# Fitting a nanobody to a DUF721 protein

The target is a 93-residue sequence from a DUF721 domain-containing protein of Candidatus Moranbacteria. The site is largely helical, with a loop near the C-terminus, and the binder is a 125-residue nanobody. All structures and binding effects described here come from computation, not experiment.

Target sequence: MKSLRDLLNKKNVGKAAEADAKTIESVFFDVLGKELKNVERSDVREVKVKDKKILVRTIHPAVASEIWRKREKIKNKINEELGKETVEVIKAK

Starting nanobody: QVQLQESGGGLVQAGGSLRLSCAASGRTSRIVMYGWFRQAPGKEREFVATIRRVTGDTYYTDSVKGRFTISRDNAKNTVYLQMNSLKPDDTAVYYCAALLAYRDSSGKLRRELYWGQGTQVTVSS

Here is the predicted structure of the unmutated complex.
Amino acid sequence: MKSLRDLLNKKNVGKAAEADAKTIESVFFDVLGKELKNVERSDVREVKVKDKKILVRTIHPAVASEIWRKREKIKNKINEELGKETVEVIKAK
Amino acid sequence: QVQLQESGGGLVQAGGSLRLSCAASGRTSRIVMYGWFRQAPGKEREFVATIRRVTGDTYYTDSVKGRFTISRDNAKNTVYLQMNSLKPDDTAVYYCAALLAYRDSSGKLRRELYWGQGTQVTVSS
Repeated sequence: MKSLRDLLNKKNVGKAAEADAKTIESVFFDVLGKELKNVERSDVREVKVKDKKILVRTIHPAVASEIWRKREKIKNKINEELGKETVEVIKAK
Repeated sequence: QVQLQESGGGLVQAGGSLRLSCAASGRTSRIVMYGWFRQAPGKEREFVATIRRVTGDTYYTDSVKGRFTISRDNAKNTVYLQMNSLKPDDTAVYYCAALLAYRDSSGKLRRELYWGQGTQVTVSS
């Protein structure tokens, strides 16, 4: 049997699960491509990650509207992929 | 429900190299991270390295930085540990781990940790 302390020591797993802004941005684009098939990476001009928020600048209001409509699903999928409730808000313009 | 199978362990002289492999099967799409852990006789299992399945971001414990490299091949659902400049202190059973993440029916994010059976690495002086 594995050490009970090692199995219960979620600090090592939790620390390894932490994600920086670059990782969050990469996961955002992966999720976006899966959830919004008609949105290309080139339709997104900028992604900023700050204070548990993802701020998305797009090339067209129609793209921003699609992201906004699905923002909760996109957020939940991002956090699933990160393995932690890291992102709280997605804004698109 | 992920199964992990390690291979590549063995006996090697100090200063040598060894490459471990871990093949994942089952619900592999839910894996968010792979990891390697090790346990020497009479010691607690310790963290060695992790890699994020999708992004490839890595993290290492201090004692292996510069000597060990974790990598993955998502097409094969396989994670690797390249171990160079091996020392007798690296002698241990090495375990592959996979962290799964998913949402339950209430929307709560759940995390599950799965382990392989381990592979022995012995470094002789």

Nanobody positions are numbered sequentially, not by an antibody scheme. In the starting model, CDR1 rests V32 on target E81 and M33 on target A16 and A17. CDR2 reaches target A17, T23, E81 and L82, while CDR3 covers target N76, E80 and the G83–E85 loop. Framework W115 touches target L7.

Each variant is built from the current lead and compared with it, beginning with the starting nanobody.

## The CDR2 arginine

Q: Up, down or flat: how does R52F affect predicted binding?

A: Down, by a lot. Binder R52 hydrogen-bonds to the backbone of target A17 and L82 and lies against target T23 and L82. With phenylalanine, the model finds no reliable placement for the nanobody. The ring cannot donate those hydrogen bonds, which probably matters.

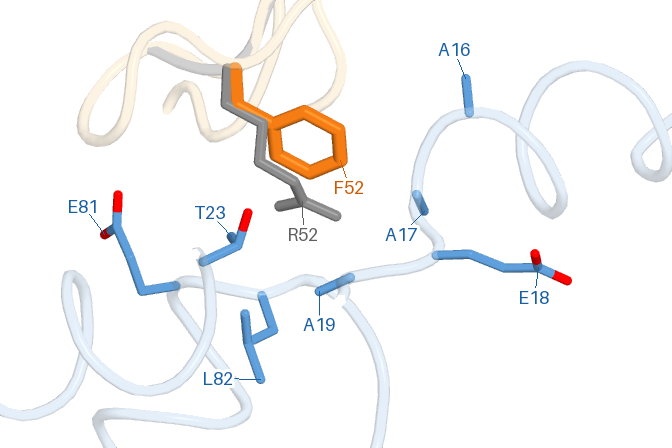
R52F is laid onto the earlier pose, with the old side chain gray, the new one orange and target residues, including A17, T23 and L82, blue. Only one of the repeated predictions is pictured each time, with dashes for its possible hydrogen bonds; the discussion ignores those that don't recur across predictions.

Q: Is predicted binding gained or reduced with R52E?

A: Greatly reduced. Again no convincing complex emerges. Glutamate is polar, but it is shorter than arginine, opposite in charge and unable to donate to backbone carbonyls. Polarity alone seems insufficient, and R52 stays.

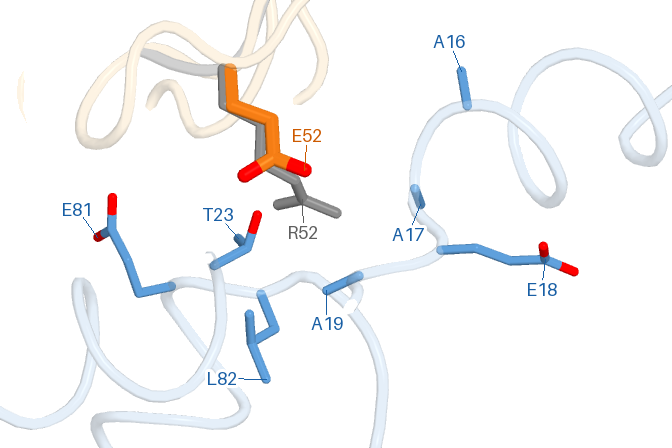
R52E is overlaid on the earlier pose near target A17, T23 and L82.

## CDR1 and CDR3 beside target E80–G83

Q: Is V32A predicted to be a gain-of-affinity mutation?

A: No, predicted affinity is about unchanged. In CDR1, valine rests on target E81, whereas alanine only grazes target E80, E81 and G83. The nanobody shifts and its A101 settles against target G83, perhaps offsetting the loss. The mutation is not kept.

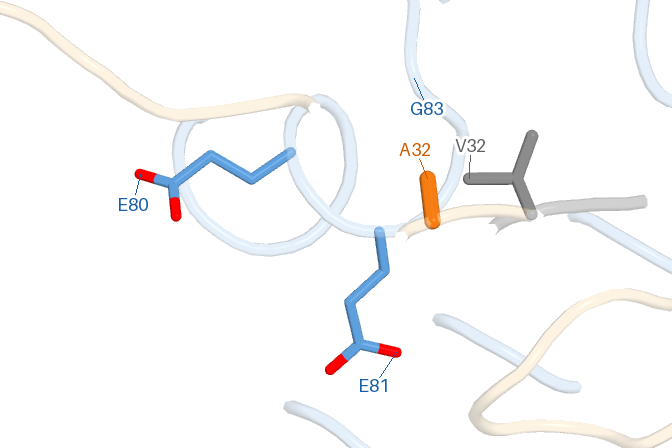
V32A is shown with target E80, E81 and G83.

Q: Is A101V harmful or helpful in the model?

A: Neither, apparently. This CDR3 alanine brushes target E80 and G83, and valine makes fuller contact with both. The extra packing brings no clear predicted benefit, so the starting nanobody remains the current lead.

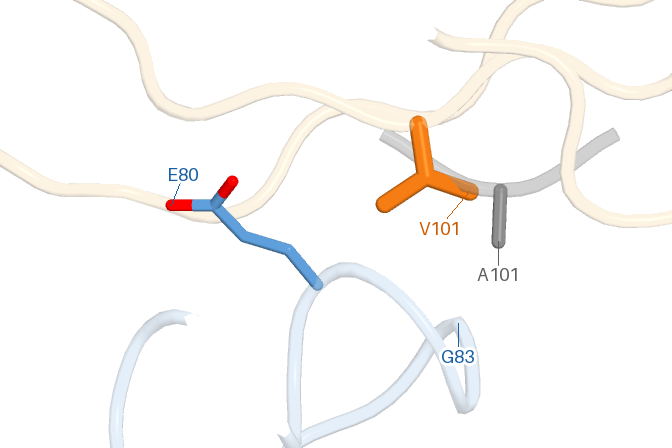
A101V is shown beside target E80 and G83.

Q: In what direction, if any, would V32L move predicted binding?

A: Sharply downward. Valine sits against target E81, but the leucine variant has no dependable bound arrangement. Since alanine is tolerated, this CDR1 position may have little room for a longer side chain.

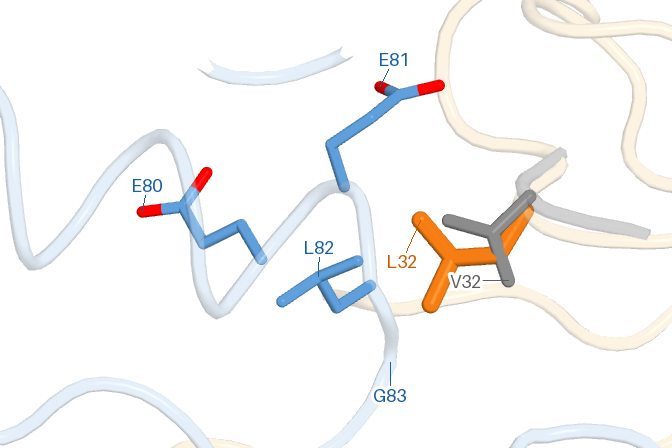
V32L is overlaid on the earlier pose beside target E80–G83.

## CDR2 and CDR3 at the target helices

Q: Does D57N send predicted binding up or down, or leave it flat?

A: Up. In CDR2, aspartate hydrogen-bonds to target T23, while asparagine simply rests against it. Binder T55 gains contact with target S26, and binder W115 with target L4. Removing a negative charge near a helix that carries target D30 may be worth more than the lost hydrogen bond. This variant becomes the current lead.

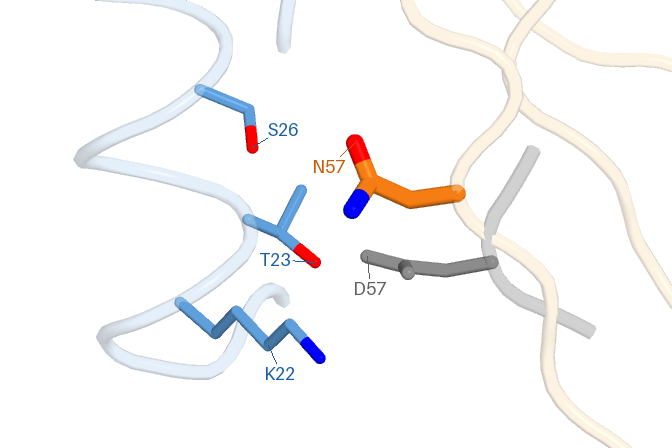
D57N is shown with target K22, T23 and S26.

Q: With R52H/R103L, is modelled binding gained or reduced?

A: Reduced, severely. In CDR2, histidine keeps the packing and hydrogen bond at target L82, but loses arginine's links to target A17, T23 and E81. In CDR3, leucine touches target N76 and E80 and hydrogen-bonds to the latter through its own backbone. It gives up arginine's salt bridge to target E85 and hydrogen bond to the target N76 backbone.

The nanobody also moves, and its V32, V54 and T55 lose packing. Both arginines plausibly contribute through their reach, but this variant cannot separate their effects.

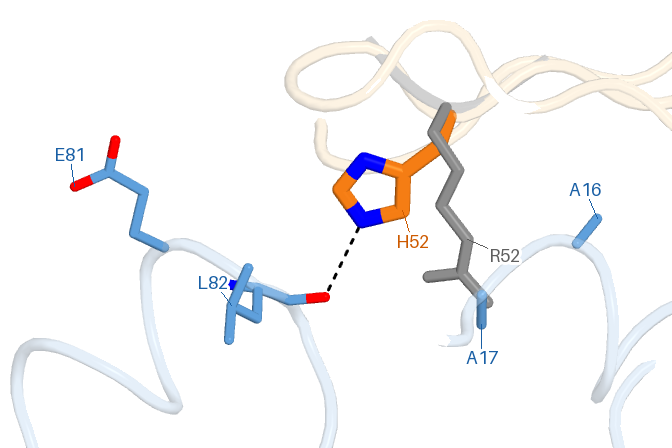
R52H is shown with the old binder laid onto the new pose, near target A16, A17, E81 and L82.

Q: Does A97S count as a gain-of-affinity mutation in the model?

A: No, it greatly reduces predicted affinity. Binder A97, at the base of CDR3, has no consistent target contact, yet the serine variant cannot be placed with confidence. The contacts do not explain this, though a hydroxyl might disturb the nanobody's own packing.

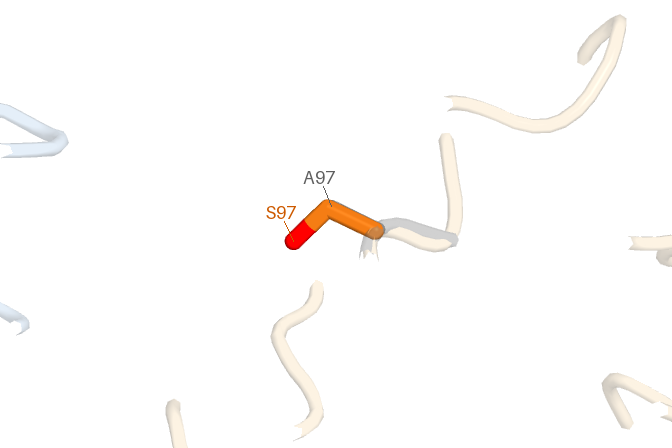
A97S is overlaid on the earlier pose, with no target residue near enough to draw.

Q: Is V54I/T55V expected to harm or help?

A: It apparently helps a great deal. In CDR2, I54 lies on target E81 as valine does. V55 keeps threonine's contacts with target S26 and V27 and adds target D30. Binder N57 gains a hydrogen bond to target S26, although binder R52 loses its bond to the target E81 backbone and binder W115 leaves target L4.

Both mutations make the loop more hydrophobic while preserving beta-branching, which may improve its fit against the helices. Neither can be credited alone, and both join D57N in the current lead.

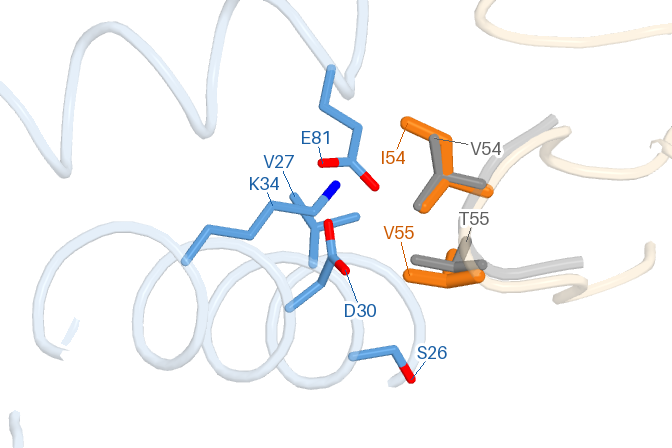
V54I/T55V is shown with target S26, V27, D30, K34 and E81.

## The CDR1 and CDR3 surface

Q: Is computed binding up, down or flat with V32Y?

A: Down. This CDR1 position trades valine's contact with target E81 for tyrosine's with target L82 and G83. Framework F37 and F47 pick up contacts among target N12, V13 and A16. However, binder M33 leaves target A16, binder V55 leaves target D30, and binder N57 loses its bond to target S26. Extra bulk again seems disruptive, although size alone cannot explain why leucine causes the larger drop.

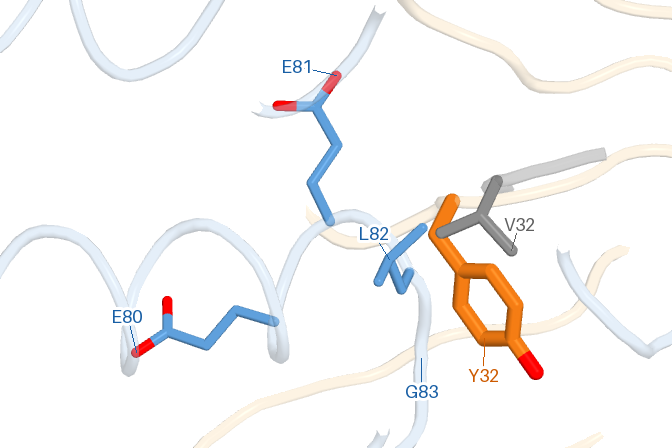
V32Y is shown beside target E80–G83.

Q: Is binding expected to be gained or reduced with L113E?

A: Gained. In CDR3, leucine touches target V13. Glutamate instead lies against target S3 and L4 and hydrogen-bonds to the backbone of target L4 and R5. These residues begin a helix, where exposed backbone NH groups generally suit a carboxylate, a likely reason for the gain.

The complex rearranges. Binder M33 exchanges target A16 for L4 and L8, binder R30 forms a salt bridge with target E80, and binder R52 releases the target A17 backbone. L113E is carried into the current lead.

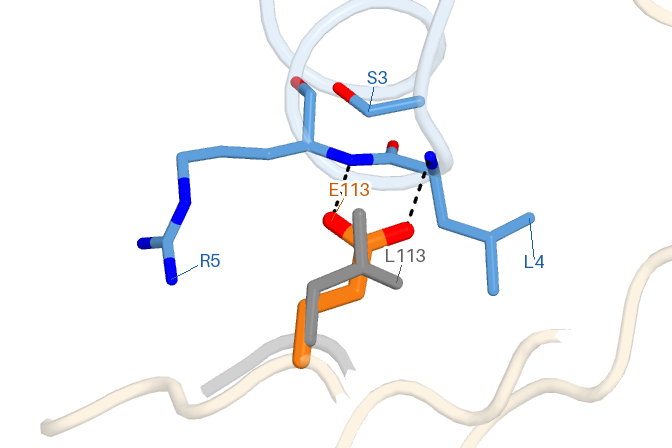
L113E is shown with the old binder laid onto the new pose, beside target S3, L4 and R5.

Q: Is R111G a predicted gain-of-affinity mutation?

A: No, predicted affinity falls steeply. This CDR3 arginine lies against target R5 and G83 and hydrogen-bonds to the latter's backbone. Glycine retains only the main-chain hydrogen bond to target R5, and binder N57 loses its bond to target S26. Arginine's contacts appear to outweigh any repulsion from the positive target R5, and glycine may also loosen the loop.

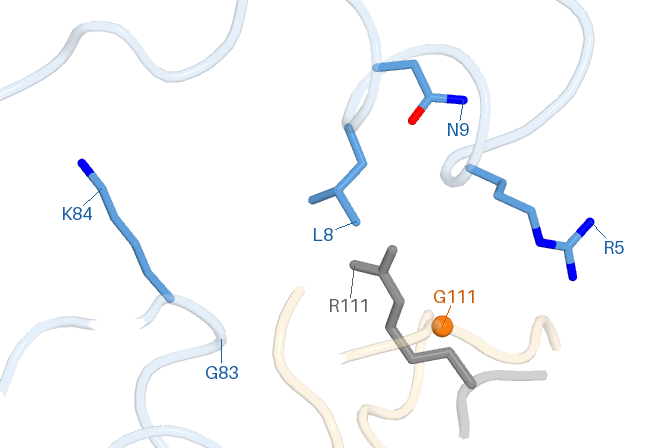
R111G is shown with target R5, L8, N9, G83 and K84.

Q: Does the model find G35E harmful or helpful?

A: Harmful, apparently. Glycine, at the end of CDR1, just skims target L4. Glutamate hydrogen-bonds to the target G14 backbone in a shifted complex, where binder F47 meets target A16. Binder M33 loses target L4 and L8, and the salt bridge from binder R30 to target E80 breaks. The new bond seems a poor exchange.

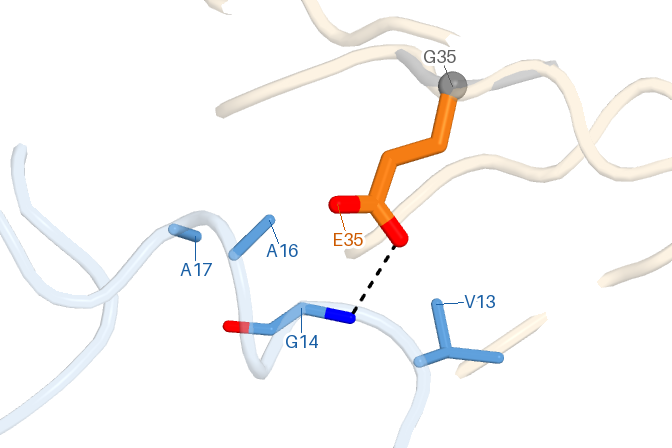
G35E is shown with the old binder laid onto the new pose, near target V13, G14, A16 and A17.

Q: Which way, if any, would G35P move computed binding?

A: Downward. Proline lacks even glycine's light touch on target L4 and makes no lasting target contact. The nanobody shifts, and its R30 and M33 lose the same contacts as with glutamate. Two very different replacements giving similar losses suggest that glycine provides needed space or backbone geometry.

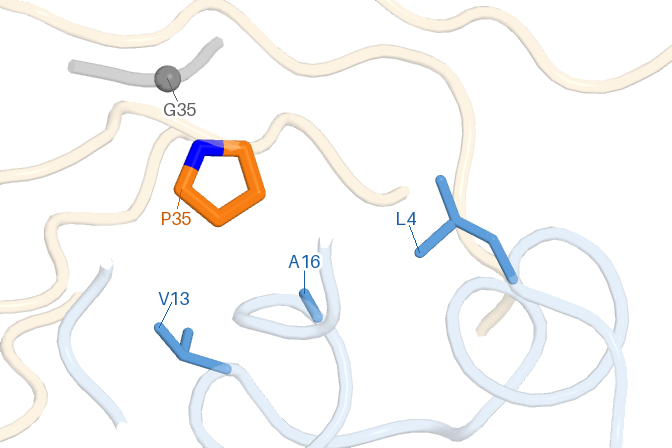
G35P is shown with target L4, V13 and A16.

## The tip of CDR2

Q: Up, down or flat: what does V55P do to predicted binding?

A: Down. Valine spans target S26, V27 and D30, while proline reaches only S26. Binder I54 picks up target V27, and binder R53 pairs with target E81 but approaches the like-charged target K34. Meanwhile, binder R52 loses its links to target T23 and E81, and binder R30 loses its salt bridge. Proline probably reshapes the loop unfavorably.

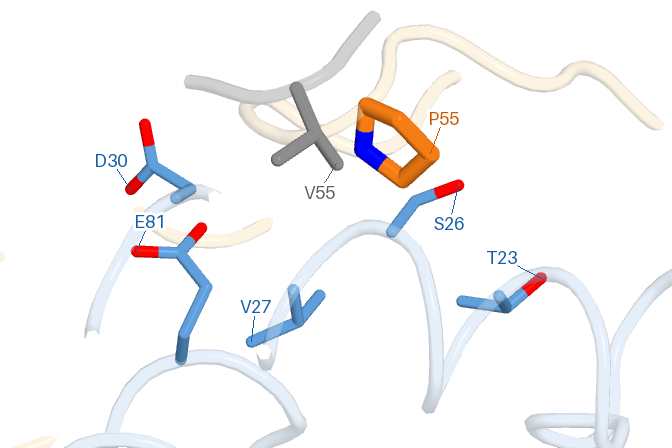
V55P is shown with target T23, S26, V27, D30 and E81.

Q: Is modelled binding gained or reduced with I54Y?

A: Reduced. Tyrosine rests on target E81, as isoleucine does, without adding a partner. Binder N57 switches its hydrogen bond from target S26 to T23, binder R30 loses target E80, and binder L109 loses target G83. The larger ring may unsettle the surrounding interface, and I54 stays.

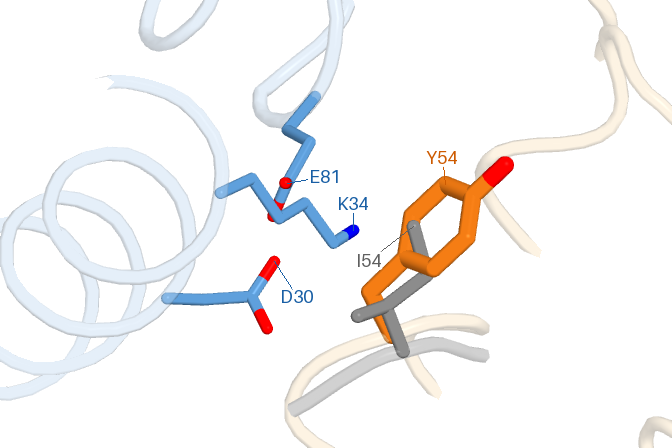
I54Y is shown with target D30, K34 and E81.

## The whole interface

The best design overall is V54I/T55V/D57N/L113E. Its predicted binding is far better than the starting nanobody's, and its interface is modelled with confidence.

Final nanobody: QVQLQESGGGLVQAGGSLRLSCAASGRTSRIVMYGWFRQAPGKEREFVATIRRIVGNTYYTDSVKGRFTISRDNAKNTVYLQMNSLKPDDTAVYYCAALLAYRDSSGKLRREEYWGQGTQVTVSS

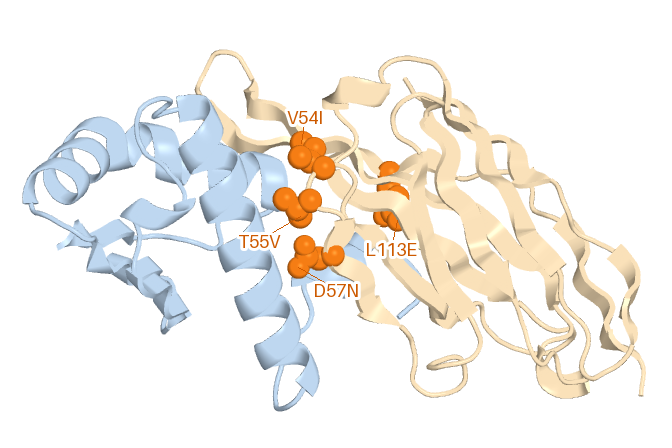
The final complex shows the target in pale blue and the binder in pale orange, with side chains that differ from the start as orange spheres.

The predictions favor a binder that grips the target's N-terminus, its T23–D30 helix and its N76–E85 stretch together. At the N-terminus, they favor glutamate at binder position 113 to meet the helix backbone. Hydrophobic binder residues M33, F37, A97 and L99 surround target L4, while framework E44, R45 and F47 engage target M1 and K2.

In CDR2, they favor the branched hydrophobic pair I54 and V55 with a neutral N57. Long arginines at binder positions 52 and 111 supply packing and hydrogen bonds to the target E81–G83 backbone. Binder R103 adds a salt bridge to target E85, though its contribution is not isolated.

The predictions argue against replacing R52 or R111, enlarging V32, putting serine at 97, introducing glutamate or proline at 35, or giving the CDR2 tip tyrosine at 54 or proline at 55.